The target is an HTH-type transcriptional regulator from Verrucomicrobiota.

Target sequence: MTAPNQPQQLASWEVAMIDSFVRAATLIGLPRSIGEIYGLLYCSPDPLTFDEIEARLGISRGSVSGGLKTLRQLGAVKLQYAPGSRKDHYVPELSMERLVRGFIADQFTPHLESSVERLDAIETELADEPDAARRQHASQRLNTLRTWRRRAEKLLPIVLAVLGGGRALLSKGEDSPANIV

Starting antibody Fv, numbered sequentially along each chain: VH: QVQLQESGPGLVKPSETLSLTCTVSGGSVSGYFLSWIRQPPGKGLEWIGYINRNRRTNYNPSLKSRVTISVDTAKNQFSLNLNSVTAADTAVYYCARYSSGSDDDSDEDYYTVVWGQGTPVTVSS VL: DIVMTQSPLSLPVTPGEPASMSCRSSQSVLLPIAAPVYDWYLQKPGQSPQLLIYLDSHRASGVSDRFSGSGSGTNFTLKISRVEAEDVGVYYCMQDFDSIYTFGPGTKVDIK

Backbone model:
């Protein structure tokens, strides 16, 4: 019985590049494996399969499986058709706008929607405060929070337009405004 | 058909290094994930670490400062060194070999783990 | 700092009936999309562990379709649709997160 081929070693520049994505991933609360997988795909001139990703990175099979699932859900990794093979081939999403949009849609939008309900619940609880001066102060703070929430909602499309490298700005005279999450 | 067998001393003195070797027969160490796991008497399993196909190592954080795993492809073996042992390191030690990938173009991924029989190690004066 | 729990720690069973056990991790997951992955092992009396379920829900080669794994986040379940006498042993879950493996304390399955 013959052993499988040994995987290729990562070059020093590949390691440095991957480390940069690992640092970015951990900064936003994602596991290191997410940065490793995306970074490897970013460095690769060719689409990679699950087995190639596992072999090149040397991380656990569970980390590859979970990381690819996460990256697919965020829209950060895409499948590419490979004729004659049943194995999935993965490529990175390179558009910063689409990367940020995917993260916002998955992580922020549900949180922003639920925050309205939480603020409403706080307002209901505030009705039970017997001290009128404390009620009024708290109501002013609650209104400030509602204003902050509304500003966040209005700023997201602007941030996405900037991250899209000005594509939305260049096309605004033709038809649609910049996409909103 | 692949078999793994642990070997090494059954008794190690405190503060010394525990050295174990896993010998693979009916298969190869090359190109596989190779792992060590231990089980203290009457207790559950504890992962020690692995060495992967590209020689990258990853260790249990609680043991990392004391653990080294290495591969000897010429002897078809891989080894565990655990430094500065104490009575808490008394356990049955298992080696394991992991493989992955499809045998063909099917939709299913195959994952196999072959374990050794385990070797008891006692840390005592 | 990861604490794995399995429930129940002891599970008496009657052959022919279903059984279920769970596994939970204290793994900090700031974003729900980055949850750990789980494997399940069976250690029969006097034997080395054997893989039952990998990557949350895939059965290992040769494992009966009576076994199934499921779950999400940091909470996973192993089910046996119809217990047989040969299913006696300790069932361990194992979390895989960022290439760090952590075993649970085990669920001991015995015939009533």
């Amino acid at each position: 019985m013959t052993a499988p081929n040994q995987p290729q070693q990562l070059a020093s520049w590949e390691v440095a590049m991957i480390d940069s994505f690992v640092r970015a991933a951990t900064l936003i609360g994602l596991p290191r494996s997410i940065g490793e997988i995306y970074g490897l795909l970013y460095c690769s001139p060719d689409p990679l399969t699950f087995d190639e990703i596992e072999a090149r990175l040397g991380i656990s099979r569970g980390s590859v499986s979970g990381g690819l699932k996460t990256l697919r859900q965020l829209g950060a990794v895409k499948l590419q058709y490979a004729p004659g093979s049943r194995k999935d081939h993965y490529v990175p999403e390179l558009s910063m706008e689409r990367l940020v949009r995917g993260f916002i849609a998955d992580q922020f939008t549900p949180h922003l929607e639920s925050s309205v309900e939480r603020l409403d619940a706080i307002e209901t609880e505030l009705a039970d405060e017997p001290d009128a001066a404390r009620r009024q102060h708290a109501s002013q703070r609650l209104n400030t929070l509602r204003t902050w929430r509304r500003r966040a909602e209005k700023l997201l499309p602007i941030v996405l337009a900037v991250l899209g490298g000005g594509r939305a700005l260049l096309s605004k005279g033709e038809d649609s405004p910049a996409n909103i999450v | 058909q692949v078999q793994l067998q642990e070997s090494g001393p059954g008794l190690v003195k405190p503060s010394e290094t525990l050295s174990l070797t896993c010998t693979v027969s009916g298969g190869s160490v090359s190109g596989y994930f190779l792992s060590w796991i231990r089980q203290p008497p009457g207790k559950g399993l504890e992962w020690i670490g692995y060495i992967n196909r590209n020689r990258r190592t990853n260790y249990n954080p609680s043991l990392k400062s004391r653990v080294t795993i290495s591969v000897d492809t010429a002897k078809n073996q891989f080894s565990l060194n655990l430094n500065s042992v104490t009575a808490a390191d008394t356990a049955v030690y298992y080696c394991a070999r992991y493989s992955s990938g499809s045998d063909d173009d099917s939709d299913e991924d195959y994952y196999t783990v072959v374990w050794g029989q385990g070797t008891p190690v006692t840390v005592s004066s | 700092d990861i604490v794995m729990t399995q429930s129940p720690l002891s599970l008496p069973v009657t052959p022919g009936e279903p059984a279920s056990m769970s596994c939970r991790s204290s793994q900090s997951v700031l974003l729900p999309i980055a949850a750990p992955v789980y494997d399940w092992y069976l250690q029969k009396p006097g034997q080395s562990p054997q893989l039952l379920i990998y990557l949350d829900s895939h059965r290992a080669s040769g494992v009966s379709d009576r076994f199934s794994g499921s779950g999400s986040g940091t909470n996973f379940t192993l089910k046996i649709s119809r217990v047989e006498a040969e299913d006696v042993g300790v069932y361990y879950c194992m979390q895989d997160f960022d290439s760090i493996y952590t075993f649970g304390p085990g669920t001991k399955v015995d015939i009533k």

All structures and binding effects here are computed predictions, not measurements.

Problem. Is heavy-chain Gly31Ser + light-chain Ala34Ser predicted to improve on the starting design?

Solution. No, the two are roughly equal. Heavy-chain position 31 gives up a faint touch on target Asn5, while light-chain Ser34 rests against target Pro31 as alanine did. Heavy-chain Arg53 also loses its salt bridge to target Glu54, with no evident net cost. The starting design stays.

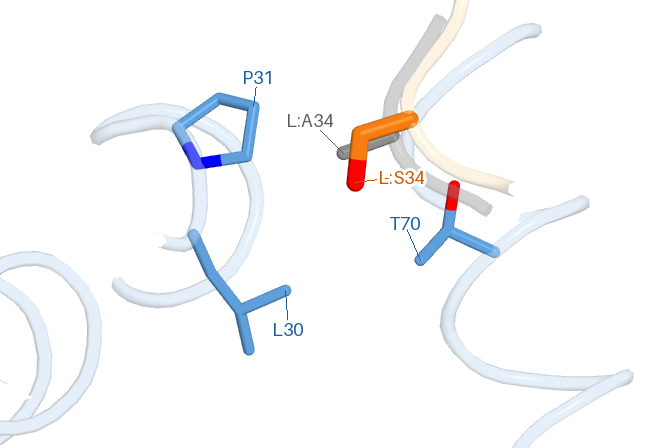
Light-chain Ala34Ser, with the old side chain gray, the new one orange, and target Leu30, Pro31 and Thr70 blue. Dashes in these pictures mark polar contacts in a single prediction; only those that persist from model to model count as bonds in the text.

Problem. How does light-chain Ala35Phe + Ser99Asn change binding?

Solution. It boosts predicted binding. Light-chain Ala35 had no stable contact, whereas Phe35 lies along target helix residues Gly66, Lys69, Thr70 and Gln73. Light-chain Asn99 keeps serine's hydrogen bonds to target Ser60 and Ser63, adds a side-chain bond to Ser63 and reaches Ile59. Either mutation could account for the gain, and both carry forward.

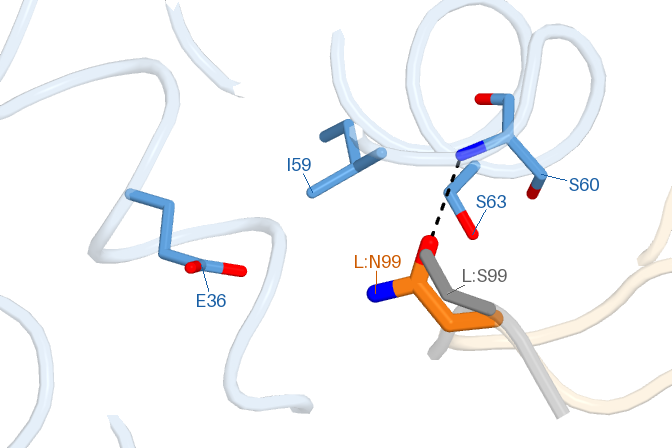
Light-chain Ser99Asn beside target Glu36, Ile59, Ser60 and Ser63.

Problem. Would heavy-chain Arg53His + light-chain Phe35Ala tighten or loosen the grip?

Solution. Likely neither, as the prediction is about level with the best design so far. Heavy-chain His53 trades the salt bridge with target Glu54 for a hydrogen bond to the Ala55 backbone, and light-chain Ala35 loses the ring's helix contacts. The ring may be dispensable, unless histidine compensates for it. Neither mutation is kept.

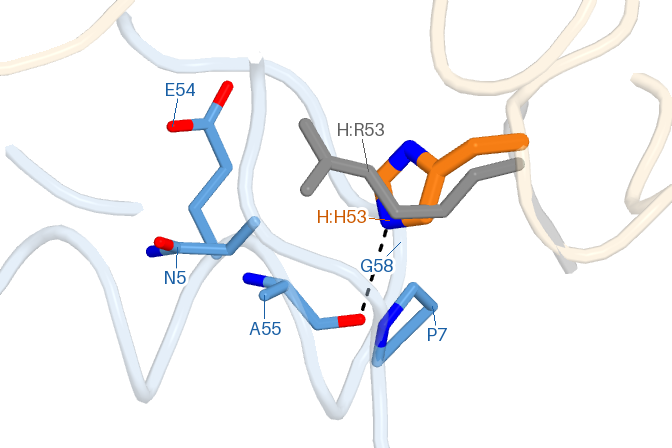
Heavy-chain Arg53His beside target Pro7, Glu54 and Ala55.

Problem. Is heavy-chain Tyr111Val + light-chain Asp96Glu an upgrade?

Solution. No, it is a large predicted downgrade and is dropped. Heavy-chain Val111 loses tyrosine's contact with target Arg61. Light-chain Glu96 still bonds to target Ser60 but not to the Gly62 backbone, and nearby light-chain Asp98 loses hydrogen bonds to target Ser33 and Ser63. The longer acid may unsettle a closely fitted loop, though valine could share the blame.

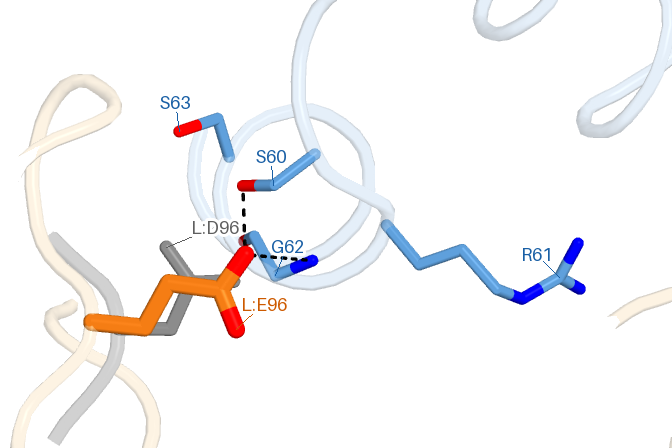
Light-chain Asp96Glu beside target Ser60, Arg61, Gly62 and Ser63.

Problem. What does heavy-chain Arg53His + light-chain Asp96Thr do to the strength of the complex?

Solution. It weakens the modelled complex, so neither mutation stays. Heavy-chain His53 again swaps its salt bridge for a hydrogen bond. Light-chain Thr96 still touches target Gly62 but lacks aspartate's hydrogen bonds to Ser60 and Gly62. Since histidine was tolerated in an earlier pairing, the missing carboxylate is the likelier cause.

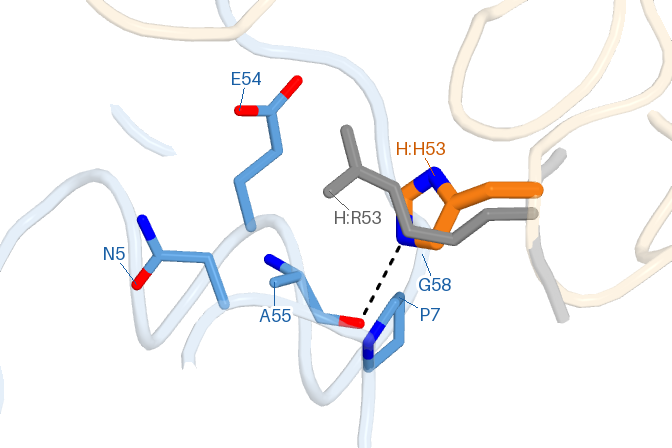
Heavy-chain Arg53His with target Asn5, Pro7, Glu54, Ala55 and Gly58.

Problem. Is heavy-chain Glu108Trp + light-chain Phe97Val predicted to improve on the best design so far?

Solution. No, it is a step backward and is set aside. Heavy-chain position 108 has no stable target contact with either residue. Light-chain Phe97 sat against target Pro31, whereas valine only grazes Ser63. Aromatic rings pair well with proline, so that loss is a plausible cause, although tryptophan could act indirectly.

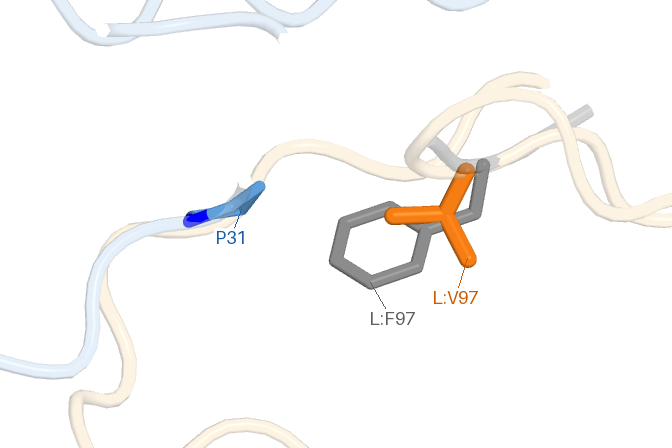
Light-chain Phe97Val beside target Pro31.

Problem. How does heavy-chain Tyr50Gln + light-chain Asp96Ser change binding?

Solution. It severely erodes predicted binding and is rejected. Previously, heavy-chain Tyr50 leaned on target Ser60, and light-chain Asp96 hydrogen-bonded to target Ser60 and Gly62. The mutant cannot be placed reliably on the target, so its contacts are unknown. Disturbing both chains' hold on the same target loop may be too much.

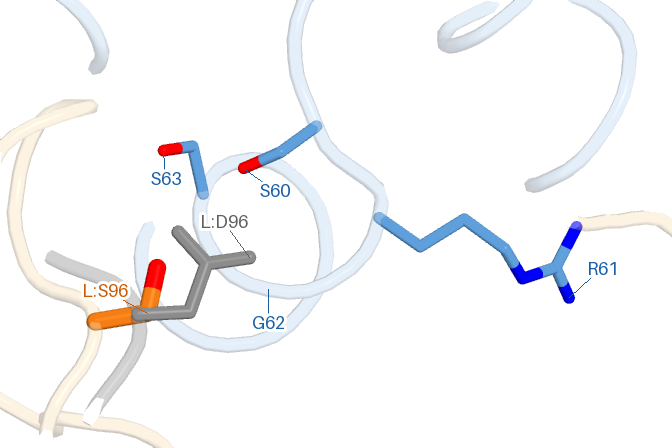
Light-chain Asp96Ser with target Ser60, Arg61, Gly62 and Ser63.

Problem. Would light-chain Tyr101Pro tighten or loosen the grip?

Solution. It is expected to loosen it greatly, so tyrosine stays. Light-chain Tyr101 rested against target Ser60, and no trustworthy arrangement of the complex emerges with proline. Proline removes the aromatic ring and restricts the backbone, which could distort the light-chain loop that also carries Asp96, Asp98 and Asn99.

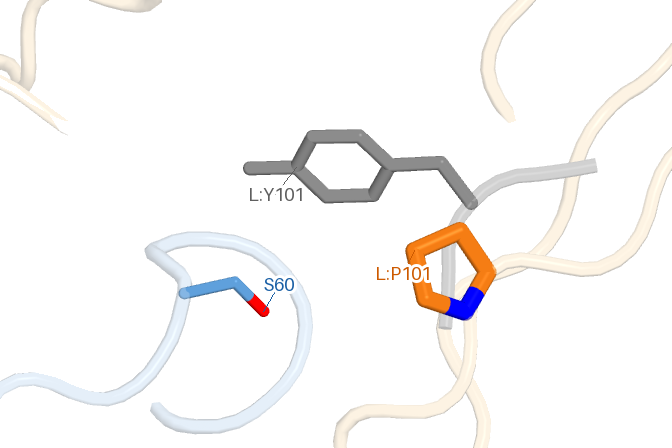
Light-chain Tyr101Pro with target Ser60.

Problem. Is heavy-chain Asp107Ser + light-chain Leu55Ile an upgrade?

Solution. No, it is a predicted downgrade and is not kept. Heavy-chain position 107 loses a glancing contact with target Arg86, while light-chain Ile55 keeps target Arg61 and adds Ser65. These small changes explain little, though the loss of a hydrogen bond between heavy-chain Ser102 and target Asp51 may contribute.

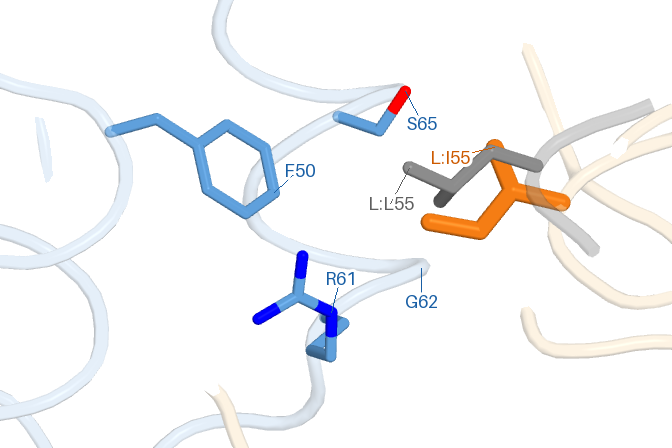
Light-chain Leu55Ile beside target Phe50, Arg61, Gly62 and Ser65.

Problem. What does heavy-chain Arg53Ile + light-chain Leu55Val do to the strength of the complex?

Solution. It lowers the computed strength and is discarded. Heavy-chain Arg53 lay against target Pro7 and Ala55 and paired with Glu54, but isoleucine merely brushes Gln9 and Ala55. Light-chain Val55 still meets target Arg61. Histidine preserved the packing at heavy-chain position 53, so packing may matter more than charge there. Alternatively, light-chain position 55 may disfavor beta-branched residues, since both mutants carrying one fare worse.

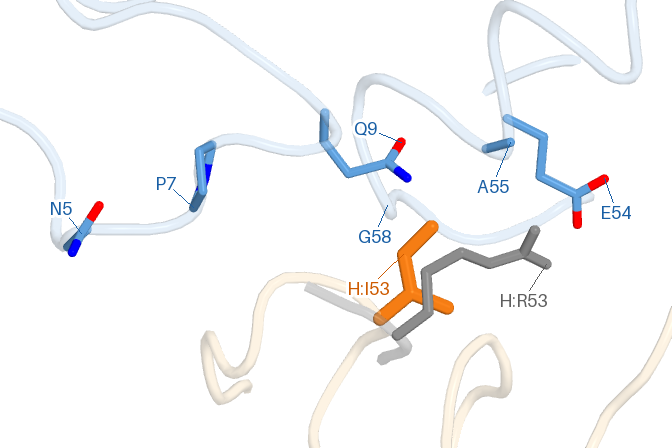
Heavy-chain Arg53Ile beside target Pro7, Gln9, Glu54 and Ala55.

Problem. Is heavy-chain Asn52Ala + Ser100Gly predicted to improve on the best design so far?

Solution. Yes, it is an improvement, and both mutations carry forward. Heavy-chain Ala52 stays against target Gly58 without asparagine's hydrogen bond, and heavy-chain Tyr50 bonds to that backbone instead. Heavy-chain Ser100 only skimmed target Asp51 and Arg61, whereas glycine's backbone bonds to Arg61. Target Asp51 also loses its bond to heavy-chain Ser102, but gains a salt bridge with heavy-chain Arg53 and escapes the like charge of heavy-chain Asp109. Smaller residues may let the loops settle better, though their separate contributions are unknown.

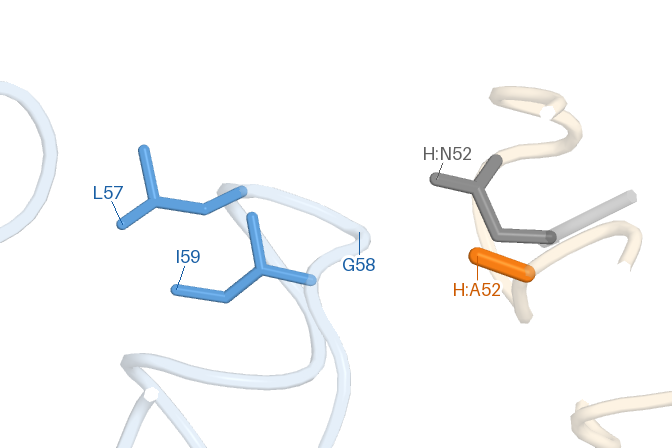
Heavy-chain Asn52Ala beside target Leu57, Gly58 and Ile59.

Problem. How does heavy-chain Asn54Gly + Asp103Asn change binding?

Solution. It erodes predicted binding and is dropped. Heavy-chain Gly54 loses asparagine's contact with target Pro7 and its hydrogen bond to the Arg56 backbone. Heavy-chain Asn103 remains against target Phe50 but no longer bonds to Ser65. The newly gained bonds of heavy-chain Tyr50 and Arg53 also vanish, suggesting a cost spread across the polar network.

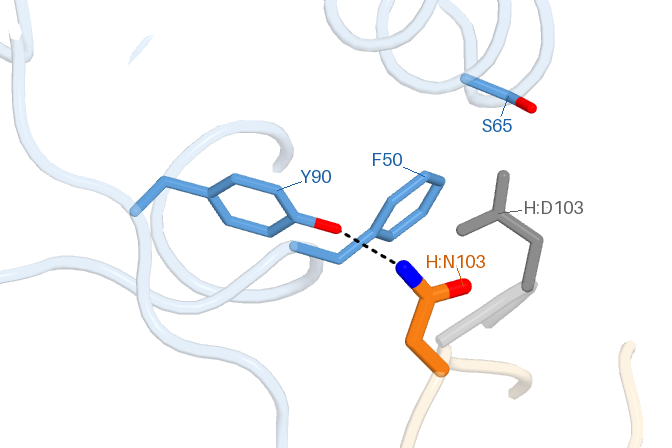
Heavy-chain Asp103Asn beside target Phe50, Ser65 and Tyr90.

Problem. Would light-chain Asn99Gln tighten or loosen the grip?

Solution. It loosens the modelled grip, so asparagine stays. Glutamine keeps the contact with target Ile59 and the bond from its own backbone to Ser63, but loses the side-chain hydrogen bonds to Ser60 and Ser63. The extra methylene probably carries the amide out of position.

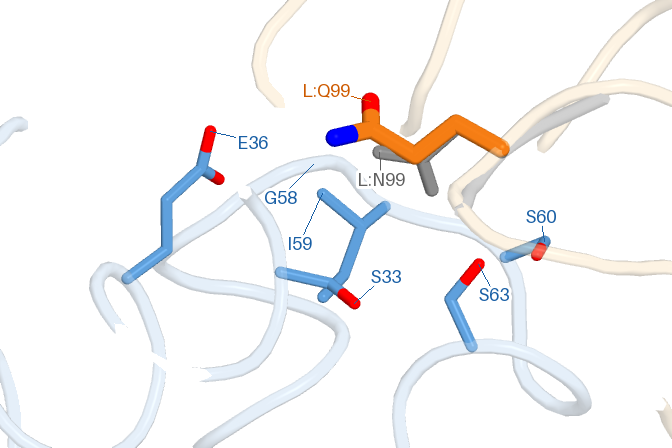
Light-chain Asn99Gln beside target Ile59, Ser60 and Ser63.

Problem. Is heavy-chain Arg97Trp + light-chain Leu30Asp an upgrade?

Solution. No, it is predicted to be more of a sidegrade. Heavy-chain position 97 has no lasting target contact before or after, and light-chain Asp30 forfeits only leucine's faint touch on target Gly29. Such marginal involvement may explain why drastic changes in chemistry matter so little. The best design so far is unchanged.

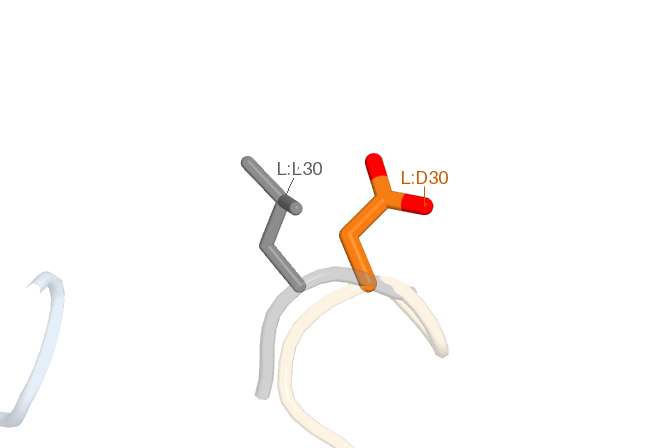
Light-chain Leu30Asp, with no target residue close enough to draw.

Problem. What does heavy-chain Arg56Gly + Asp104Ser do to the strength of the complex?

Solution. It is predicted to weaken it, and neither mutation is kept. Glycine erases heavy-chain Arg56's salt bridge to target Glu36, its hydrogen bond to the Leu57 backbone and its contact with Gly58. Heavy-chain position 104 only grazes the target either way, making arginine the likelier loss.

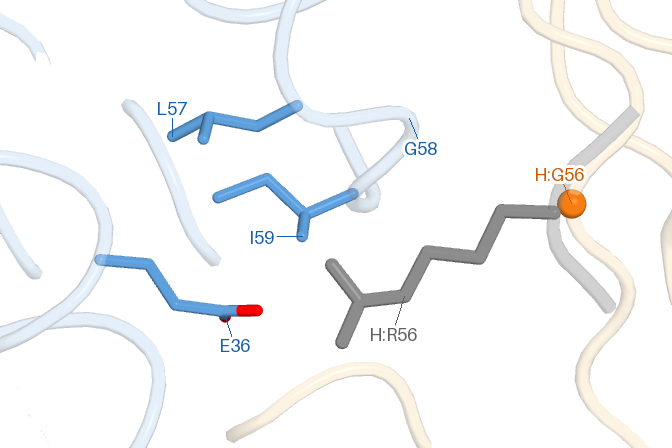
Heavy-chain Arg56Gly beside target Glu36, Leu57, Gly58 and Ile59.

Problem. Is heavy-chain Tyr32Phe + light-chain Ile33Asp predicted to improve on the best design so far?

Solution. No, it is roughly equal and is not adopted. Heavy-chain Phe32 loses tyrosine's contact with target Pro4. Light-chain Ile33 nestled among target Leu30, Thr70, Leu74 and Gln107, while aspartate instead sits near the like charge of target Asp106. Heavy-chain Phe33 gains contacts with target Glu54 and Ile59, but the contacts do not really explain this tolerance.

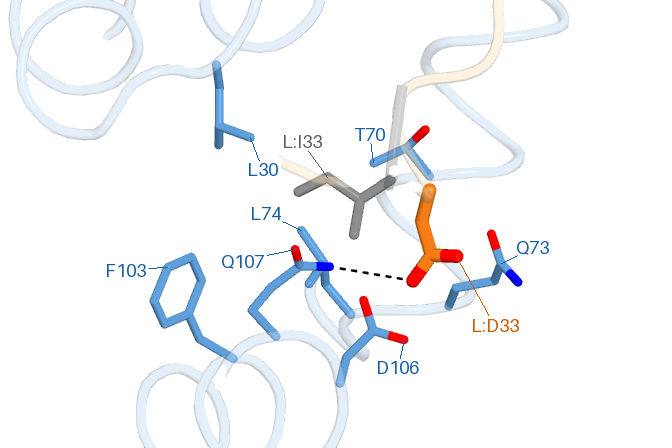
Light-chain Ile33Asp beside target Leu30, Thr70, Leu74, Asp106 and Gln107.

Problem. How does heavy-chain Tyr111Leu change binding?

Solution. It boosts predicted binding and carries forward. Leucine lies against target Arg61 as tyrosine did, a contact the shorter valine missed. Elsewhere, heavy-chain Ser106 bonds to the target Arg86 backbone, heavy-chain Asp107 meets target Lys87, and light-chain Leu55 reaches target Ser65. Leucine may offer enough reach with less bulk, letting the surrounding loop settle.

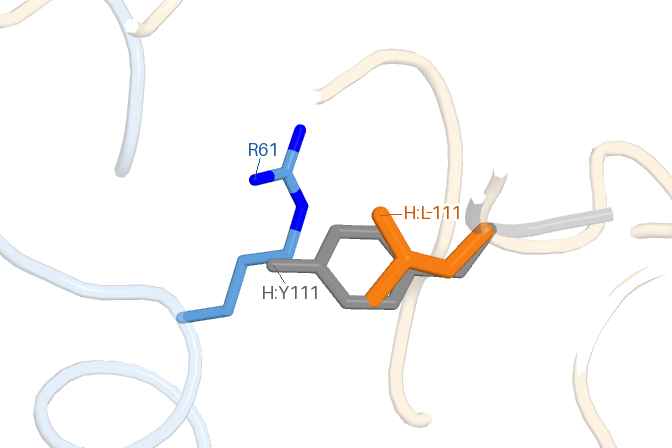
Heavy-chain Tyr111Leu beside target Arg61.

This last mutant is the best overall and is predicted to bind far better than the start, with a confidently modelled interface. It carries heavy-chain Asn52Ala + Ser100Gly + Tyr111Leu and light-chain Ala35Phe + Ser99Asn.

Final sequence: VH: QVQLQESGPGLVKPSETLSLTCTVSGGSVSGYFLSWIRQPPGKGLEWIGYIARNRRTNYNPSLKSRVTISVDTAKNQFSLNLNSVTAADTAVYYCARYSGGSDDDSDEDYLTVVWGQGTPVTVSS VL: DIVMTQSPLSLPVTPGEPASMSCRSSQSVLLPIAFPVYDWYLQKPGQSPQLLIYLDSHRASGVSDRFSGSGSGTNFTLKISRVEAEDVGVYYCMQDFDNIYTFGPGTKVDIK

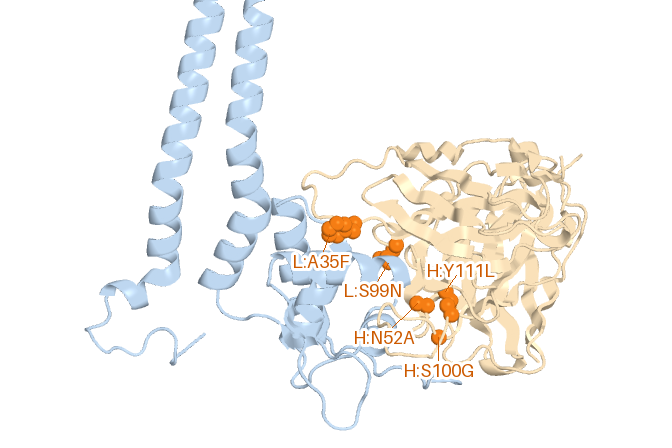
The whole final complex, with the target pale blue, the binder pale orange and side chains that differ from the start as orange spheres.

Above all, the predictions favor a precise fit around target residues Gly58 to Ser63. On the light chain, that means short hydrogen-bonding side chains, Asp96 and Asn99, supported by Asp98 and the rings of Phe97 and Tyr101. On the heavy chain, they favor the small pair Ala52 and Gly100, Tyr50 bonding to target Gly58, and a medium-sized hydrophobic residue, Leu111, against target Arg61. Heavy-chain Arg53 and Arg56 complement the target's acidic residues, with heavy-chain Asn54 and Asp103 adding hydrogen bonds.

The predictions argue against lengthening light-chain Asn99 or placing proline at light-chain position 101. Paired mutations also warn against replacing light-chain Asp96, even with glutamate, shrinking light-chain Phe97 or heavy-chain position 111 to valine, and stripping the side chains from heavy-chain positions 54 and 56. Light-chain positions 30, 33, 34 and 35 appear more forgiving, even where their modelled contacts look substantial.